Designing a minibinder against a DUF2293 protein

The target is a DUF2293 domain-containing protein from Hyphomicrobiales bacteria, possibly a single domain of it. The site is an acidic stretch of helices and loops with several aromatic side chains.

Target sequence: MKRASTARRRAVDKALTLLLPWVPFADAEAIRAHVDDRKLRTLPPAIAVWLATISHVRHVHTQYDALLDEGYERDAARHFVVDEINAVLTRWRATRLLDPEVDDIGDDA

Starting binder, 74 residues: SVREEIERLLRENRRKLEKARKAAEKRAARAAEREARGEKLPFKMSAEGIRKKLEQYRRRRNRKLARQIERVLQ

Predicted starting complex, target first:
Amino acid sequence: MKRASTARRRAVDKALTLLLPWVPFADAEAIRAHVDDRKLRTLPPAIAVWLATISHVRHVHTQYDALLDEGYERDAARHFVVDEINAVLTRWRATRLLDPEVDDIGDDA
Amino acid sequence: SVREEIERLLRENRRKLEKARKAAEKRAARAAEREARGEKLPFKMSAEGIRKKLEQYRRRRNRKLARQIERVLQ
Repeated sequence: MKRASTARRRAVDKALTLLLPWVPFADAEAIRAHVDDRKLRTLPPAIAVWLATISHVRHVHTQYDALLDEGYERDAARHFVVDEINAVLTRWRATRLLDPEVDDIGDDA
Repeated sequence: SVREEIERLLRENRRKLEKARKAAEKRAARAAEREARGEKLPFKMSAEGIRKKLEQYRRRRNRKLARQIERVLQ
């Protein structure tokens, strides 16, 4: 597995700081690790950071997995947790919020 | 064909709405039982809150379907 270049690591760190000024350290580390995932590492850093952030918050800070266990389809479960995601992003002073009408919250993002 | 693609979109939307309805009504029924036993639930976890979220989902799905159909007709 190739590691991210130094330039990409710096761009990811800059994008993360701009997007999530108040993200807790543990959450930032998890997001950085997710950005290195095979699917995201080929994307522009700012896009990869956004998608990794949404995926991390959804799985770690919402009832998303519980809804899936109760039989919700993925699309519905994602809808049910949008407000929880945006509450977390707001607490982190995020410069962008999830808009379900505009954003494609796709499979692995 | 255009007709076949539109029919596919309609079936997909119906399937997603029915799955969401079944799961949400089951969750709402459990919430209603807890409320009937006297438990105070936050609105988002109440039977009413769950059903309201389901209606919001239905509206969003139908708007998405309309946009998908418009793209096919272009």

The site includes target residues from Leu67 to Glu84, plus Pro100 and Glu101, and the binder meets it with two helices joined by a loop. All structures and binding outcomes here are computed, not measured. Every replacement is made in the binder, and each step is compared with the parent, the best design so far.

Problem: Does p.Met45Gln, in the loop, make the binder stick better to the target?

Solution: No, predicted binding stays roughly where it was, and the parent is kept. Neither methionine nor glutamine makes a lasting target contact here, which may be why the added polarity matters little.

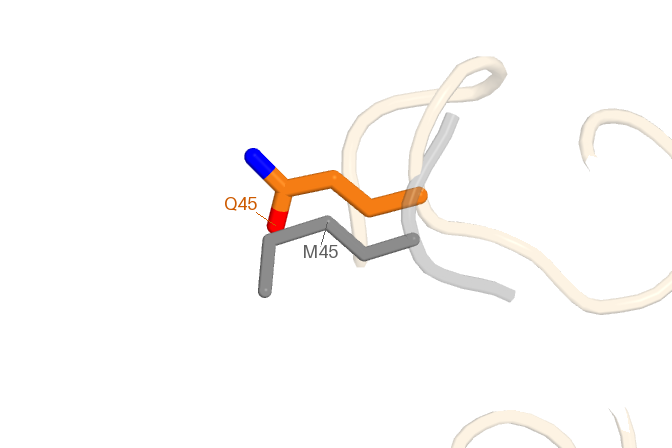
Close-up of p.Met45Gln, with the old side chain gray and the new one orange; target residues, blue in other close-ups, are too distant to appear. In every panel, a dashed line is a polar contact in that particular model; only those that persist from model to model count as bonds in the text.

Problem: Would the p.Arg15Gln variant, altered in the first helix, bind better or worse than the parent?

Solution: Neither; the prediction is about the same, so the parent stays. Binder Arg15 only grazes target Glu73, and glutamine has no steady partner. This positive charge seems dispensable in the starting design.

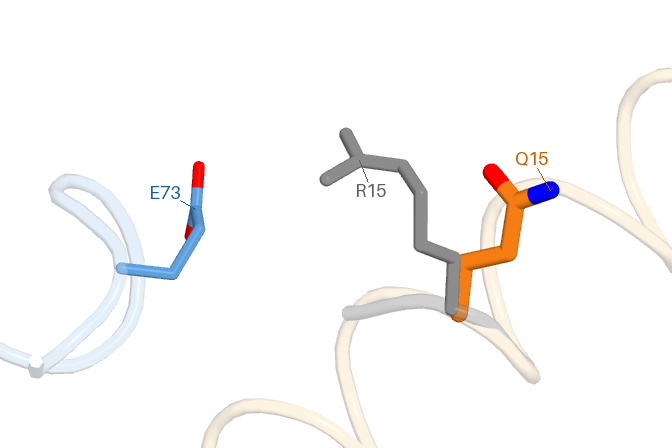
The p.Arg15Gln replacement beside target Glu73.

Problem: Any binding penalty from combining p.Lys16Arg and p.Ala20Phe in the first helix with p.Lys53Tyr and p.Tyr57His in the second?

Solution: Yes, a large predicted penalty, and the set is dropped. In the parent, binder Lys16 and Lys53 form salt bridges with target Glu73 and Asp83, respectively. Binder Tyr57 hydrogen-bonds to target Asp75, and binder Ala20 lies just within reach of target Ala76. The variant cannot be placed reliably on the target, and no single replacement can be blamed.

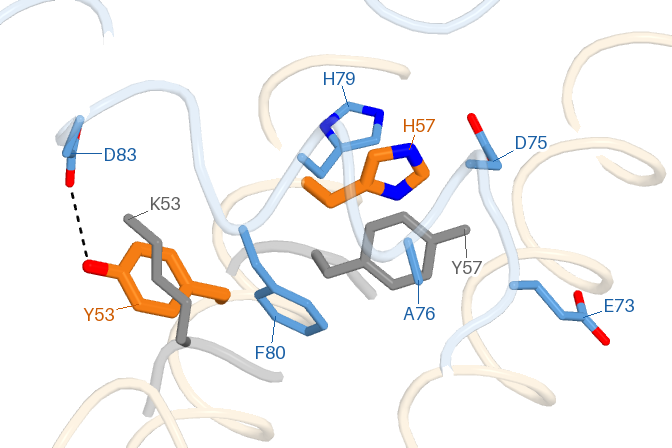
The p.Tyr57His and p.Lys53Tyr replacements with target Glu73, Asp75, Ala76, His79, Phe80 and Asp83.

Problem: What would you expect p.Lys53Arg alone to do to the strength of binding?

Solution: Probably weaken it greatly, by the prediction, so lysine stays. Besides pairing with target Asp83, binder Lys53 rests against target His79 and Phe80. Arginine keeps the charge, yet yields no dependable bound arrangement. Its broad, flat tip may fit poorly where the slimmer lysine sits.

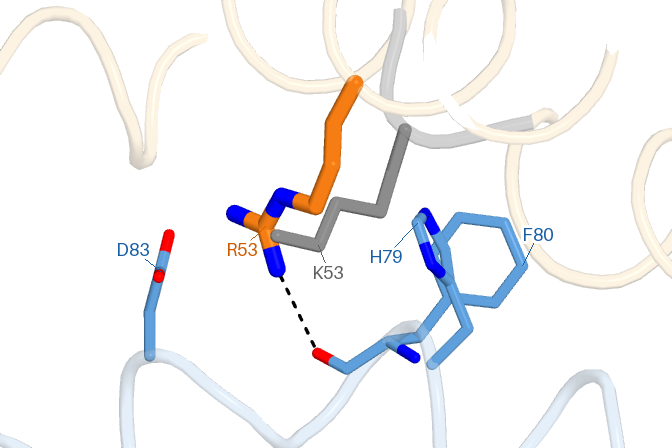
The p.Lys53Arg replacement among target His79, Phe80 and Asp83.

Problem: Do p.Ala23Val, p.Arg27Lys and p.Arg30His in the first helix, with p.Leu54Trp in the second, help the binder stick?

Solution: No, modelled binding is about level, and none is carried forward. Binder Val23 reaches target Gly71 as well as Tyr72. Binder Lys27 keeps a salt bridge to target Glu70 but leaves target Leu67, while binder His30 gives up that position's bridge to the same glutamate. Tryptophan, like leucine, only brushes target Phe80. Gains and losses may cancel.

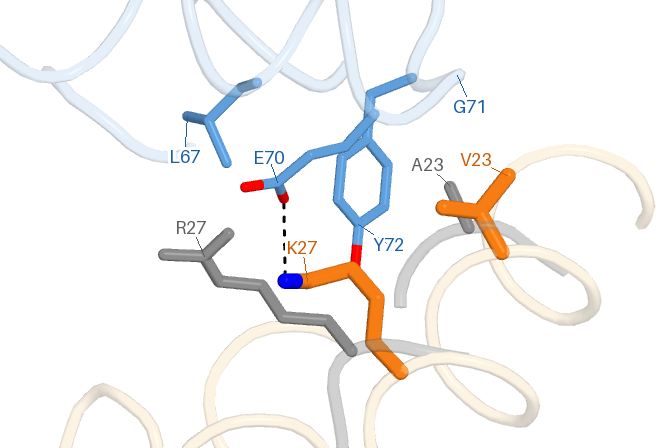
The p.Arg27Lys and p.Ala23Val replacements with target Leu67, Glu70, Gly71 and Tyr72.

Problem: Would p.Ala24Lys, in the first helix, bind better or worse than the parent?

Solution: About the same in the model, so alanine remains. Lysine has less contact with target Tyr72 than alanine does. Elsewhere, binder Phe43 settles against target Gln63, Ala66 and Leu67, but losses include the salt bridge from binder Arg30 to target Glu70. The contacts shift with no evident net benefit.

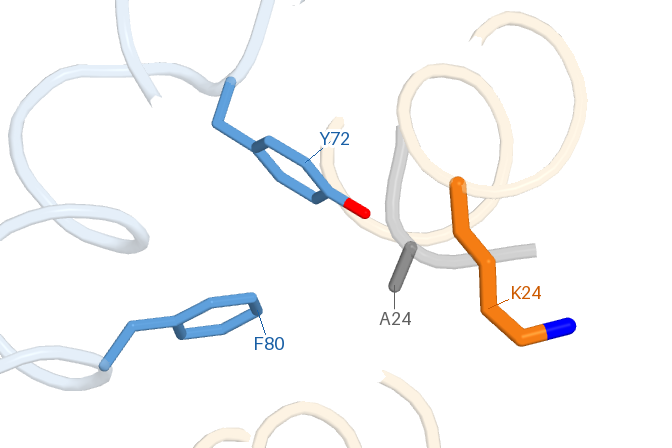
The p.Ala24Lys replacement near target Tyr72 and Phe80.

Problem: Any binding penalty from p.Ala23Leu?

Solution: None; it brings a large predicted gain and becomes the parent. Alanine meets only target Tyr72, whereas leucine spans Gly71 and Tyr72. Binder Arg27 and Ala24 gain hydrogen bonds to that tyrosine, the latter through backbone, although Arg27 loses its salt bridge to target Glu70. Valine reaches the same two residues in the earlier, neutral combination, so leucine's extra length may seat this loop better, or valine's companions may have masked a benefit.

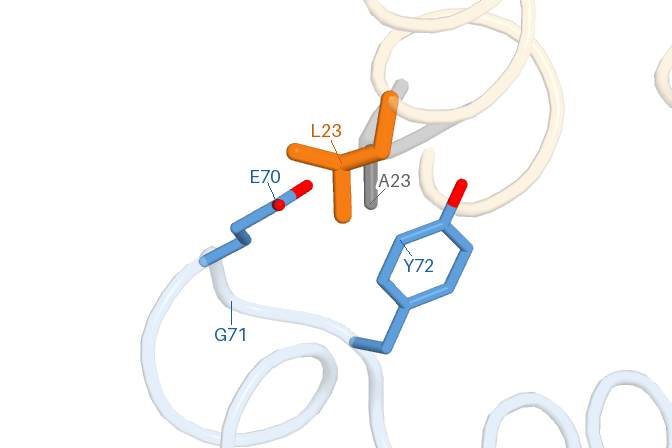
The p.Ala23Leu replacement beside target Glu70, Gly71 and Tyr72.

Problem: What might p.Arg61Leu, in the second helix, do to binding?

Solution: It is predicted to weaken it sharply, and is discarded. Binder Arg61 forms a salt bridge with target Asp75, which the uncharged leucine scarcely reaches. Binder Tyr57 also stops resting against that aspartate. The acid appears to need a positive partner here.

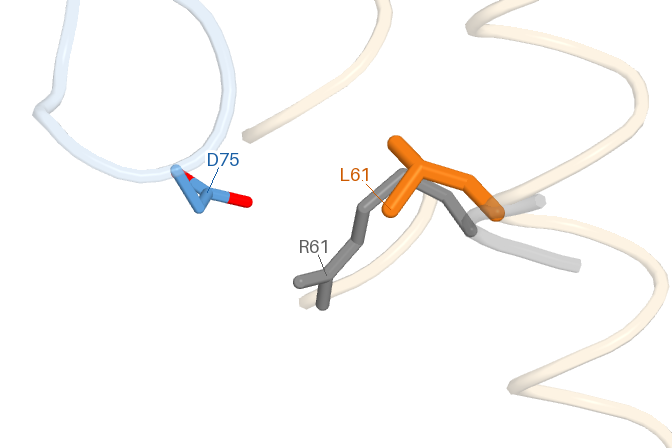
The p.Arg61Leu replacement and target Asp75.

Problem: Does p.Leu23Glu make the binder stick better?

Solution: No, computed binding is far worse, and leucine is retained. Glutamate still lies against target Gly71 and Tyr72, but the hydrogen bond from binder Arg27 to that tyrosine disappears. Reach alone seems insufficient: a carboxylate is costly to shield from water, especially near an acidic surface.

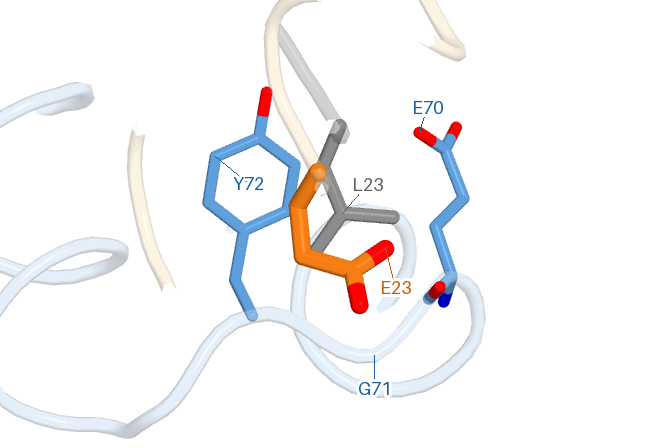
The p.Leu23Glu replacement beside target Glu70, Gly71 and Tyr72.

Problem: Would the p.Lys53Glu variant bind better or worse than the parent?

Solution: Far worse in the prediction, so the parent stands. Glutamate keeps contact with target Phe80 but loses lysine's hold on target His79 and its salt bridge to target Asp83. Binder Tyr57 also loses its backbone hydrogen bond with the histidine. Reversing the charge plausibly turns attraction into repulsion.

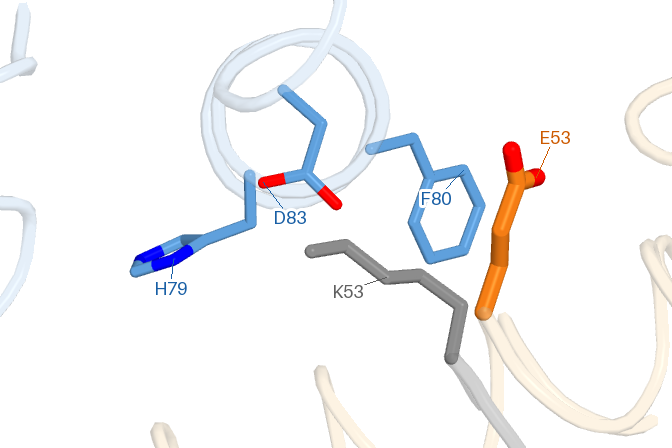
The p.Lys53Glu replacement among target His79, Phe80 and Asp83.

Problem: Any binding penalty from p.Tyr57Glu?

Solution: Yes, a heavy one is predicted, and tyrosine stays. Binder Tyr57 lies across target Asp75, Ala76 and His79, with a hydrogen bond to the aspartate and a backbone one to the histidine. The glutamate variant has no trustworthy placement. Losing the ring and bringing an acid near target Asp75 could both contribute.

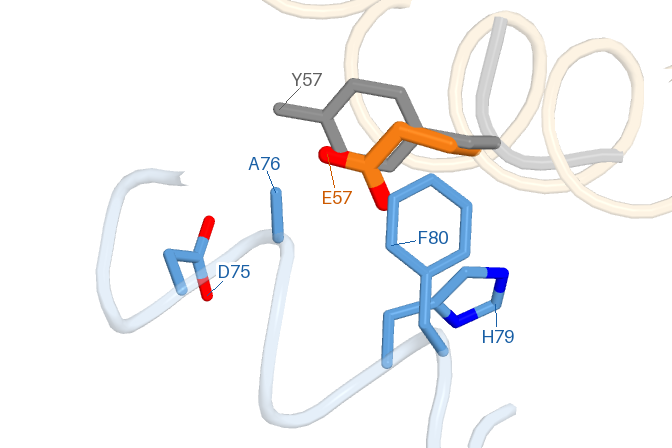
The p.Tyr57Glu replacement with target Asp75, Ala76, His79 and Phe80.

Problem: What would you expect from p.Lys16Arg and p.Leu23Ala, together with p.Lys44Phe in the loop and p.Gln56Arg in the second helix?

Solution: Much weaker binding, according to the model, and the set is rejected. Binder Ala23 no longer reaches target Gly71, and the hydrogen bonds to target Tyr72 that came with leucine vanish. Binder Arg16 pairs with target Glu73 but loses target Asp75. Binder Phe44 leans on target Glu84, while binder Arg56 only skims target His79 and Asp83. Removing leucine is a likely cause, though this step does not isolate it.

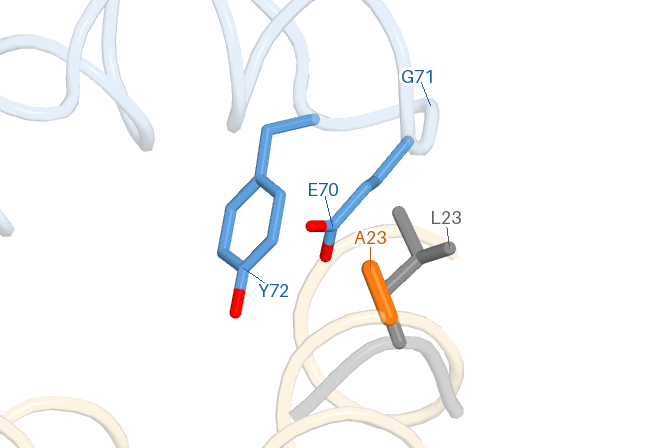
The p.Leu23Ala replacement beside target Glu70, Gly71 and Tyr72.

Problem: Does p.Lys53Gln improve the binder's grip?

Solution: No, predicted binding is worse, and lysine is kept. Glutamine rests on target Phe80 and hydrogen-bonds to its backbone, but loses the contacts with target His79 and Asp83. The penalty is milder than with glutamate or arginine, suggesting that both charge and shape matter here.

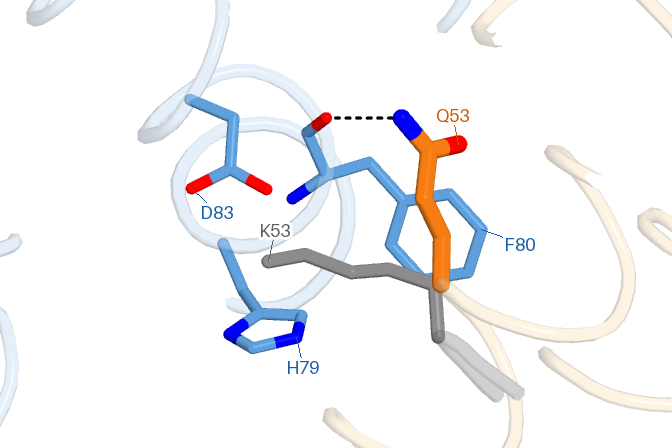
The p.Lys53Gln replacement among target His79, Phe80 and Asp83.

Problem: Would p.Lys44Phe on its own bind better or worse than the parent?

Solution: Better, as modelled, and it becomes the new parent. Lysine hardly meets target Glu84, whereas phenylalanine lies against it. Binder Ala24 and Leu54 also close onto target Phe80, so the benefit may come from snugger packing beyond the loop. The earlier combination containing this replacement gave no sign of its value.

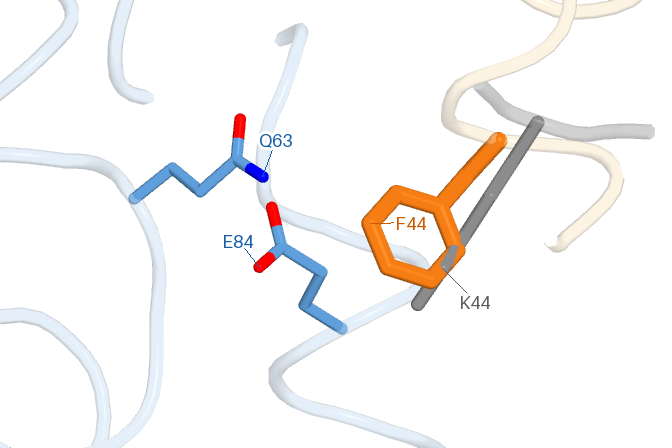
The p.Lys44Phe replacement near target Gln63 and Glu84.

Problem: Any binding penalty from p.Met45Gln in the loop plus p.Lys52Phe, p.Gln56Glu and p.Glu70Ala in the binder's second helix?

Solution: None; it is a predicted bonus, and all four pass into the parent. Binder Glu56 presses against target His79, which glutamine only grazes, and binder Gln45 just reaches target Glu84. Binder positions 52 and 70 have no lasting target contact before or after. Binder Phe44 shifts from target Glu84 to Asp83, and binder Arg60 gains a salt bridge to target Glu101. Credit cannot be assigned to one replacement, though p.Met45Gln alone is neutral in the starting design.

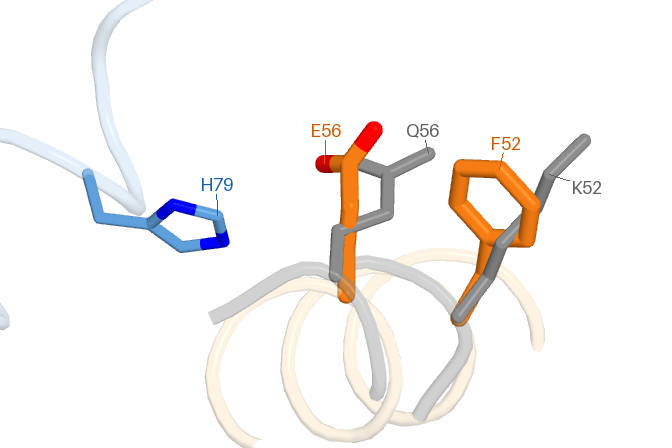
The p.Gln56Glu and p.Lys52Phe replacements with target His79.

Problem: What, if anything, would p.Arg60Tyr in the second helix do to binding?

Solution: It is expected to weaken it, so arginine stays. Binder Arg60 hydrogen-bonds to target His79, touches target Pro100 and pairs with target Glu101. Tyrosine merely rests against the histidine, and binder Lys53 and Tyr57 lose their backbone hydrogen bonds with it. A neutral ring seems unable to link these parts of the site as arginine does.

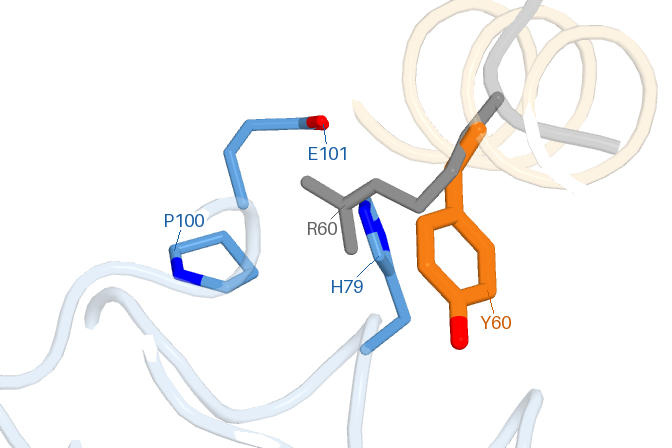
The p.Arg60Tyr replacement with target His79, Pro100 and Glu101.

The best design overall carries p.Ala23Leu, p.Lys44Phe, p.Met45Gln, p.Lys52Phe, p.Gln56Glu and p.Glu70Ala. It is predicted to bind far better than the start, with a confidently modelled interface.

Final sequence: SVREEIERLLRENRRKLEKARKLAEKRAARAAEREARGEKLPFFQSAEGIRFKLEEYRRRRNRKLARQIARVLQ

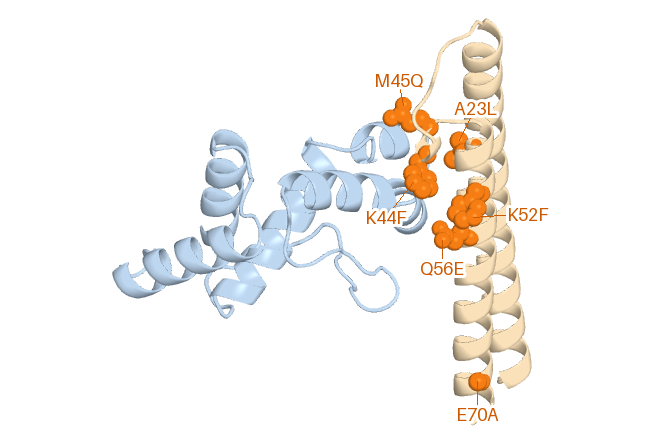
The whole final complex, with the target pale blue, the binder pale orange and side chains that differ from the start as orange spheres.

The predictions favor a binder that meets this target's acids with positive charges and adds nonpolar contact at selected places. On the second helix, that means Lys53 for target Asp83, Arg60 for target Glu101 and Arg61 for target Asp75, with the ring of binder Tyr57 lying between target Asp75 and His79. On the first helix, they favor Leu23 against target Gly71 and Tyr72, accompanied by a hydrogen bond from binder Arg27. In the loop, they prefer phenylalanine to lysine at position 44.

They argue against glutamate at binder positions 23, 53 and 57, against shrinking Leu23 to alanine, and against trading Arg60 or Arg61 for the uncharged residues tried. Position 53 appears to need lysine's shape as well as its charge, since even arginine is predicted to bind far worse there.